The target is an SRPBCC family protein from an unclassified Streptomyces.

Target sequence: MPDFEFSTHIDAPIERAWSVVSDIGGWPELTPSIDSVESLDTDSVLVGNRFSIKQPKLRQAVWTVTEIREGHSFTWESKSGGITTRGVHALTEENGGVKLTLSVHQSGVLAGIVGVLAGSTTRRYLSLEGNGIKKHSEQAAS

Starting nanobody, numbered sequentially: QVQLVESGGGLVQVGGSLRLSCVVSGSKLRIYYMGWYRQAPGKRREMVADIISSRSTFYAGSVKGRFTISRDNAKKTSYLQMNNVKPEDTGVYYCRLLTFKDYWGQGTQVTVSS

A model of the two together, with the target as the first chain:
Amino acid sequence: MPDFEFSTHIDAPIERAWSVVSDIGGWPELTPSIDSVESLDTDSVLVGNRFSIKQPKLRQAVWTVTEIREGHSFTWESKSGGITTRGVHALTEENGGVKLTLSVHQSGVLAGIVGVLAGSTTRRYLSLEGNGIKKHSEQAAS
Amino acid sequence: QVQLVESGGGLVQVGGSLRLSCVVSGSKLRIYYMGWYRQAPGKRREMVADIISSRSTFYAGSVKGRFTISRDNAKKTSYLQMNNVKPEDTGVYYCRLLTFKDYWGQGTQVTVSS
């Protein structure tokens, strides 16, 4: 169903992983795929809260939280040029840790064209973000 | 150049207190993550405490209730308050700054004597 997806295993308790995932303002420090984050409302992941995000080689975009399952997942959307981009950050418990799943789905009149043109960048940025979240969640040294 | 300088280590008696400091210099990035690790002779470096988000602190089970991590973002400084120290707390304590790069200080020795 999503156009792009990245998953990884995190050797950490779900609540620690959620602390990293849900602190959106800290993401520029954990991944090179995000240059800056500006909270437009509050710093919390709450339905309706907005974040202005700049990524390398992409236009600055405003993301609005549309759904949250506290401690487990949140969904947000960004709309630009007739395209709606929906992102999901989800944690599920598995085998001694958690599975992080990052997914992106694009819809709207121009979604097919943008998906082709930006697909490799989106996939790369998802993996950089997901690996950054993993590294910050895990407590083993080195 | 990012540099981490630990201070405050030394000798402390069992049951005593010690406060470690770690100052970050050379970084213009917002300080998000700061952690303290320790290494006893012959053992792996282990996590003691860290701050991952604005209010999220985590502690190793062996120090929970005795140690407190804090930070002062304006001074780019992390603190580890060590109370009721035990012989097993002896080791070299390292400050860690984790961005998308991993930075470590040189370490400061803490020795708990009876």

Every structure and effect on binding described here comes from computation, not experiment.

What does L29S/I52L do to the starting nanobody, our first template? L29 in CDR1 grazes the target's E29, while I52 in CDR2 packs against the target's R16 and V20. The mutant is predicted to bind worse. S29 remains peripheral, L52 rests on the target's S19 instead, and binder S53 loses contact with target D23. Leucine's different branching may fit this helix less well, though neither substitution is tested alone.

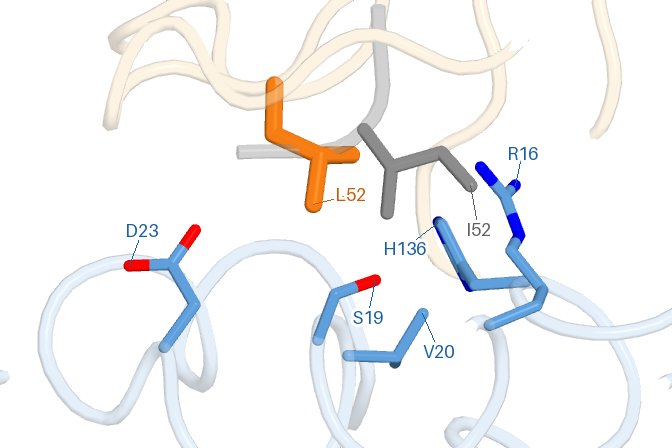
I52L is shown with the old side chain in gray, the new in orange, and target residues including R16, S19 and V20 in blue. Dashes in these pictures mark polar contacts in a single prediction; a bond that most other predictions lack is treated as absent in the text.

How does L29F/L98N fare? Besides the peripheral L29, it replaces L98 in CDR3, which packs against the target's K135 and H136 and hydrogen-bonds to H136 through its backbone. The pair is predicted to weaken binding greatly. No reliable complex emerges, but polar asparagine may be a poor substitute for leucine's nonpolar packing.

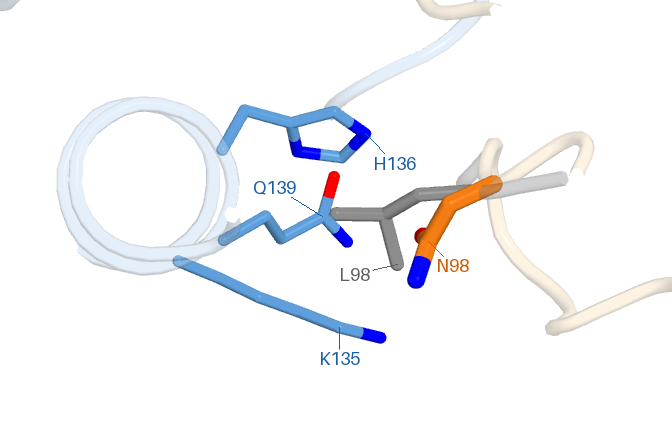
L98N appears beside target K135, H136 and Q139.

What about F58S/L98P? F58 in CDR2 lies against the target's R16, and L98 against its K135 and H136. This mutant is predicted to bind far worse, and its placement is uncertain. Serine removes an aromatic face, while proline constrains the loop and lacks a backbone NH, so either could be responsible.

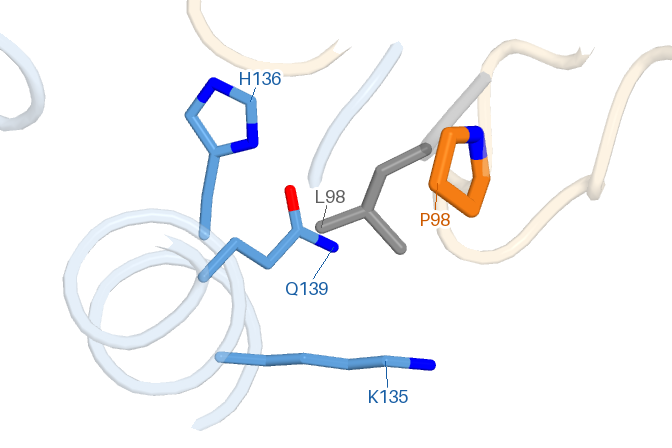
L98P is drawn with target K135, H136 and Q139.

What follows from R30K/Y32L in CDR1? R30 hydrogen-bonds to the target's G25 backbone and, through its own backbone, to E29. Y32 lies across the target's D23, G26 and E29. Together the substitutions are predicted to weaken binding. K30 forms a salt bridge with target D23, and L32 reaches target L30 and H136, but F58 leaves target R16. The new contacts may not repay those lost.

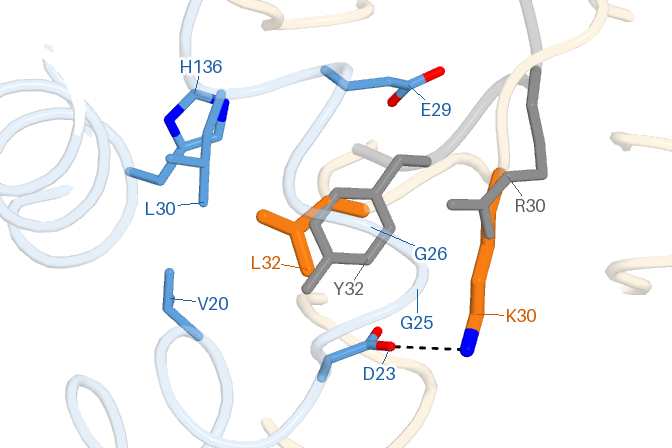
R30K/Y32L is shown near target D23, G25, G26, E29, L30 and H136.

How does the template respond to L29V/F58R? L29 only brushes the target's E29, whereas F58 packs on its R16. The mutant is predicted to bind much worse. Without a dependable structure the cause is unclear, although placing one arginine beside another could create charge repulsion.

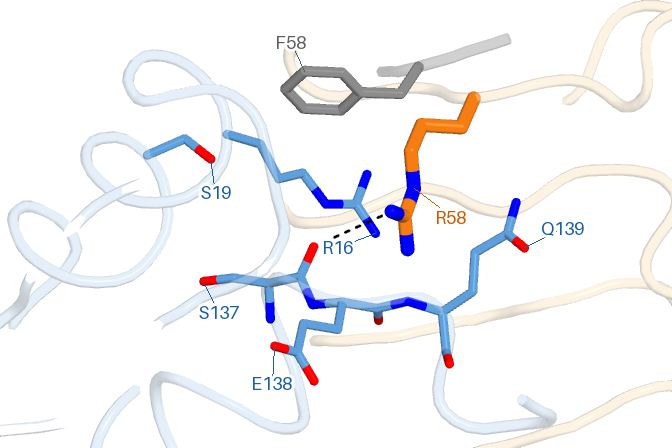
F58R appears with target R16, S19 and Q139.

What happens with L29H/R96I? L29 skims the target's E29, and R96 in CDR3 skims its A140. The change is predicted to weaken binding sharply, leaving no trustworthy arrangement. Such faint contacts do not explain this; either residue might help shape the nanobody's loops.

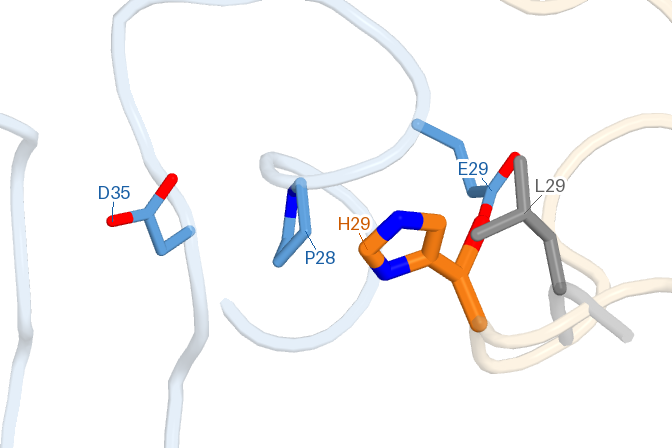
L29H is drawn beside target P28, E29 and D35.

And Y32E/R96Y? Y32 covers the target's D23, G26 and E29, while R96 has little contact with its A140. This mutant is predicted to bind far worse, with no convincing fit. Glutamate near two acidic target residues could be repelled, though the loss of R96 may also matter.

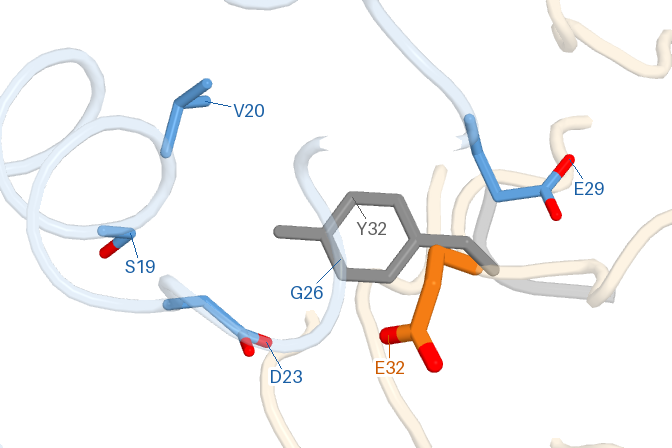
Y32E, laid onto the template's pose, is shown near target D23, G26 and E29.

What does S54N do alone? S54 in CDR2 makes only glancing contact with the target's D23. The substitution is predicted to weaken binding severely, and the complex cannot be placed reliably. The original contact offers little explanation, but asparagine may reach too far or alter the turn.

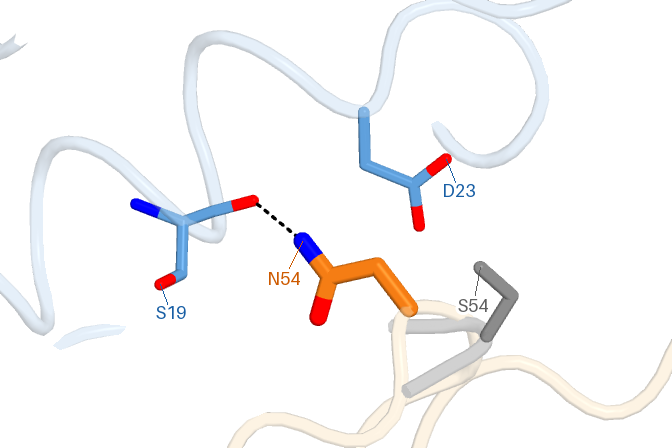
S54N appears next to target S19 and D23.

What is the effect of R30V? R30 makes hydrogen bonds to the target's G25 backbone and E29. The valine mutant is predicted to bind much worse and has no well-defined position on the target. Valine lacks arginine's reach, hydrogen-bonding tip and positive charge, which probably suit this acidic patch.

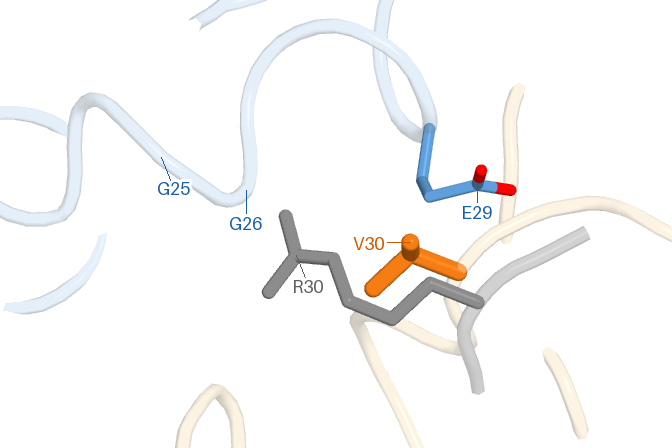
R30V is drawn with target G25, G26 and E29.

How does Y33I/T99S compare? Y33 in CDR1 lightly contacts the target's R16 and H136, and the backbone of T99 in CDR3 hydrogen-bonds to H136. The mutant is predicted to bind better and becomes the template. I33 packs against H136, and S99 keeps the backbone bond. Binder Y32 gains contact with target V20 and F100 with target E29, although S53 leaves target D23. Smaller side chains may let the loops settle closer, but the credit cannot be divided.

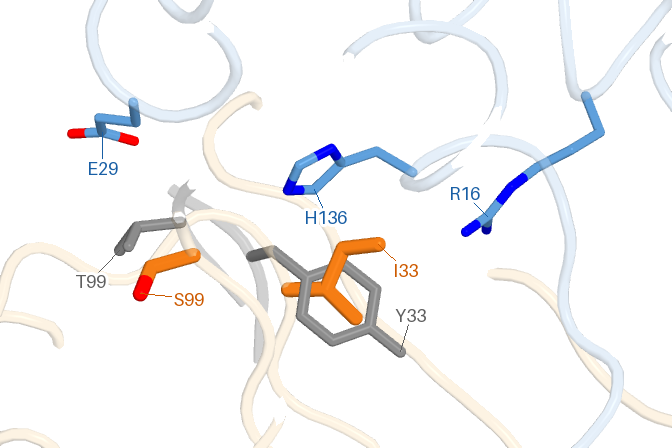
Y33I/T99S is shown with target R16, E29 and H136.

What about F100L in CDR3? F100 packs along the target's E29, L30, T31 and P32, with a backbone hydrogen bond to K135. This substitution is predicted to strengthen binding and is carried forward. L100 still packs on E29, L30 and T31, and now bonds backbone to backbone with E29. A smaller hydrophobic side chain may position the main chain more favorably.

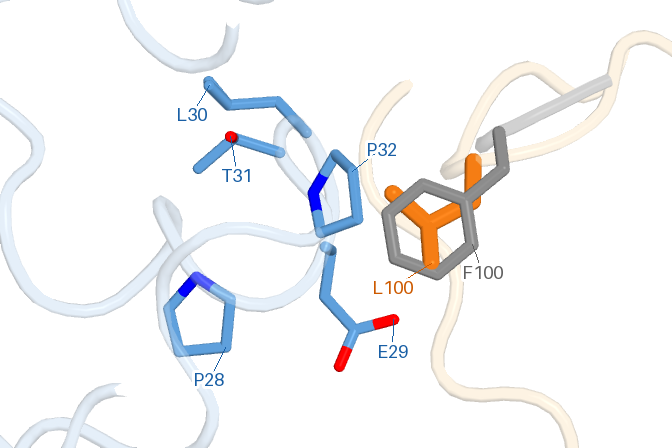
F100L appears beside target E29, L30, T31 and P32.

What comes of D50Q/L98Y? D50 in CDR2 forms a salt bridge with the target's R16 and a hydrogen bond with its Q139, while L98 packs on its K135 and H136. The mutant is predicted to bind far worse, with no reliable structure. Neutral glutamine cannot keep the salt bridge, and tyrosine may be too bulky for leucine's place.

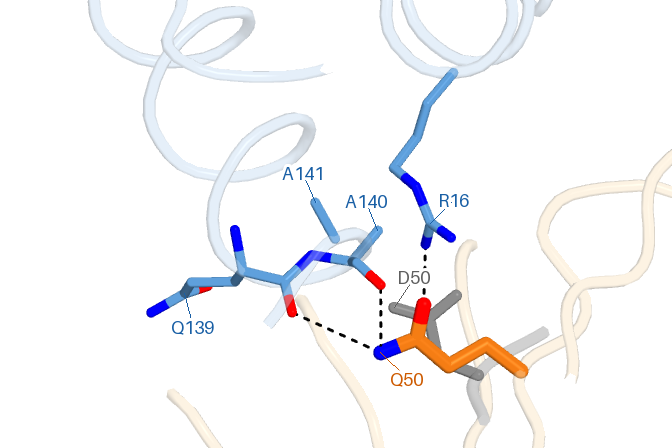
D50Q is drawn with target R16, Q139, A140 and A141.

How does Y32V/R96W fare? Y32 now packs on the target's V20, G26, E29, L30 and H136 and hydrogen-bonds to D23; R96 brushes its Q139 and A140. The pair is predicted to weaken binding greatly, leaving the arrangement uncertain. Every mutant lacking R96 has fared this way, hinting at a structural role, but each also carries a second substitution.

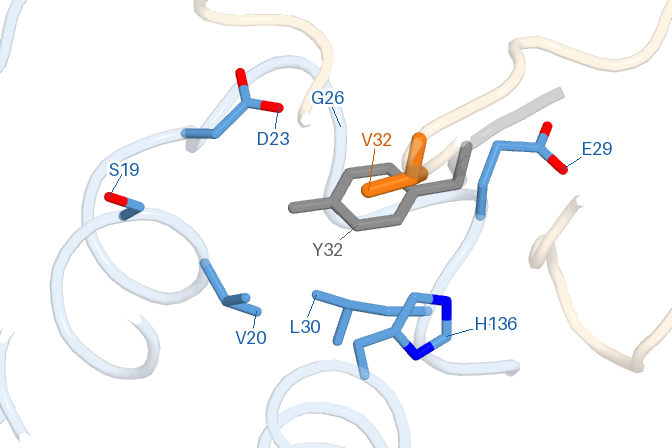
Y32V is shown among target V20, D23, G26, E29, L30 and H136.

What does S54T/S56A do in CDR2? S54 packs against the target's D23, and S56 grazes its S19. The mutant is predicted to bind about as well as the template, which stays unchanged. T54 and A56 make much the same contacts, while L100 gains target P32 and F58 loses target S19. Threonine, unlike asparagine, may be tolerated because it keeps a short side chain with a hydroxyl.

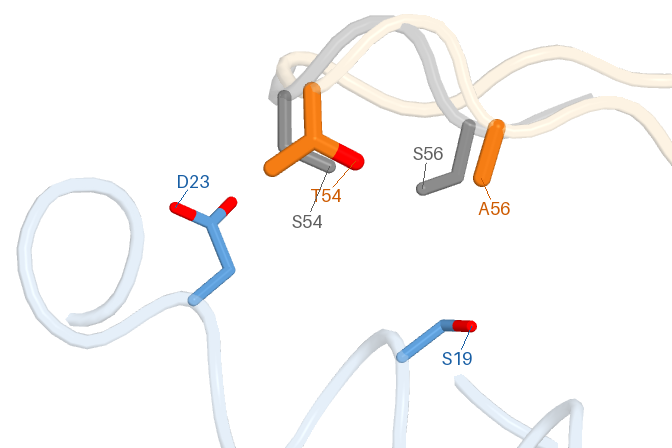
S54T/S56A appears beside target S19 and D23.

What happens with D50E/F58W? D50 engages the target's R16 and Q139, and F58 packs on its R16 and S19. The mutant is predicted to bind worse. E50 keeps the salt bridge but loses the Q139 bond, and W58 lies on target E15 and R16. Framework Y37 shifts from target Q139 and A141 to A140, suggesting that the larger side chains disturb the fit of the target's tail.

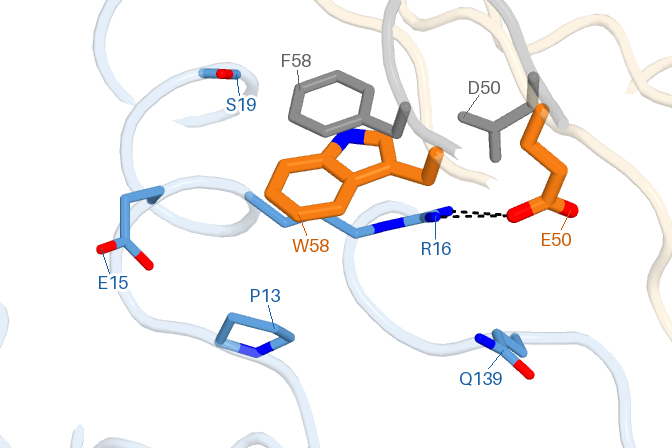
D50E/F58W is drawn with target E15, R16, S19 and Q139.

And Y32G/T57A? Y32 spans the target's V20, D23, G26, E29, L30 and H136, whereas T57 in CDR2 has no lasting target contact. The substitutions are predicted to strengthen binding, and both are kept. G32 hardly meets target E29, but binder R30 gains a hydrogen bond to the target's D35 backbone, and L100 packs on target P32. Glycine may let CDR1 rearrange in ways leucine, glutamate and valine do not, though T57A could also contribute.

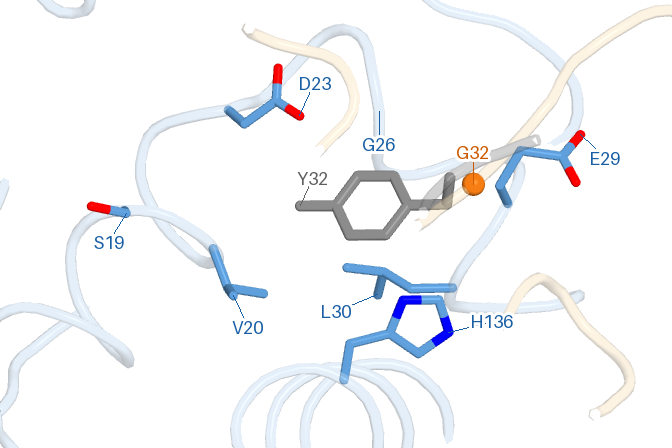
Y32G is shown near target V20, D23, G26, E29, L30 and H136.

The best design overall carries Y32G/Y33I/T57A/T99S/F100L. It is predicted to bind far better than the starting nanobody, and its interface is modelled with confidence.

Final sequence: QVQLVESGGGLVQVGGSLRLSCVVSGSKLRIGIMGWYRQAPGKRREMVADIISSRSAFYAGSVKGRFTISRDNAKKTSYLQMNNVKPEDTGVYYCRLLSLKDYWGQGTQVTVSS

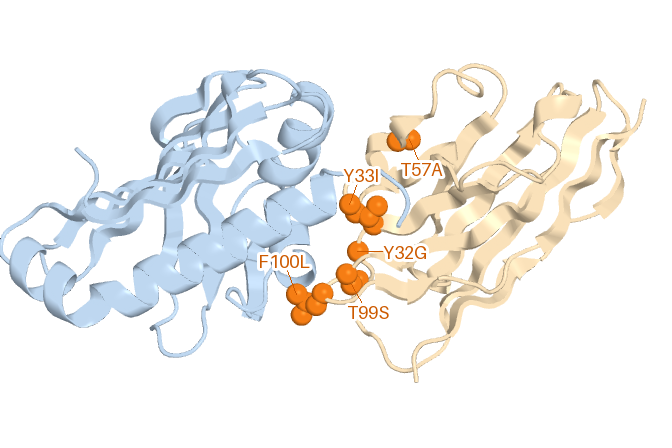
The whole final complex is shown with the target in pale blue, the binder in pale orange, and substituted side chains as orange spheres.

For this target, the predictions favor basic binder residues K28 and R30 beside the target's E29, and a short acid, D50, facing its R16 and Q139. They favor moderately sized hydrophobic side chains: I33 and L98 against the target's H136, L100 along its E29 to P32, and I52 with aromatic F58 on the helix bearing R16 and S19. Small hydroxyl-bearing residues suit binder positions 53 and 54, near target D23, and 99, near target E29. Framework Y37, R45 and M47 hold the target's tail in the model, and glycine at binder position 32 fares well alongside A57.

The clearest substitutions to avoid are R30V and S54N, each predicted to weaken binding greatly on its own. Paired substitutions also argue, less directly, against replacing L29, D50, F58, R96 or L98, and against placing an acid at binder position 32.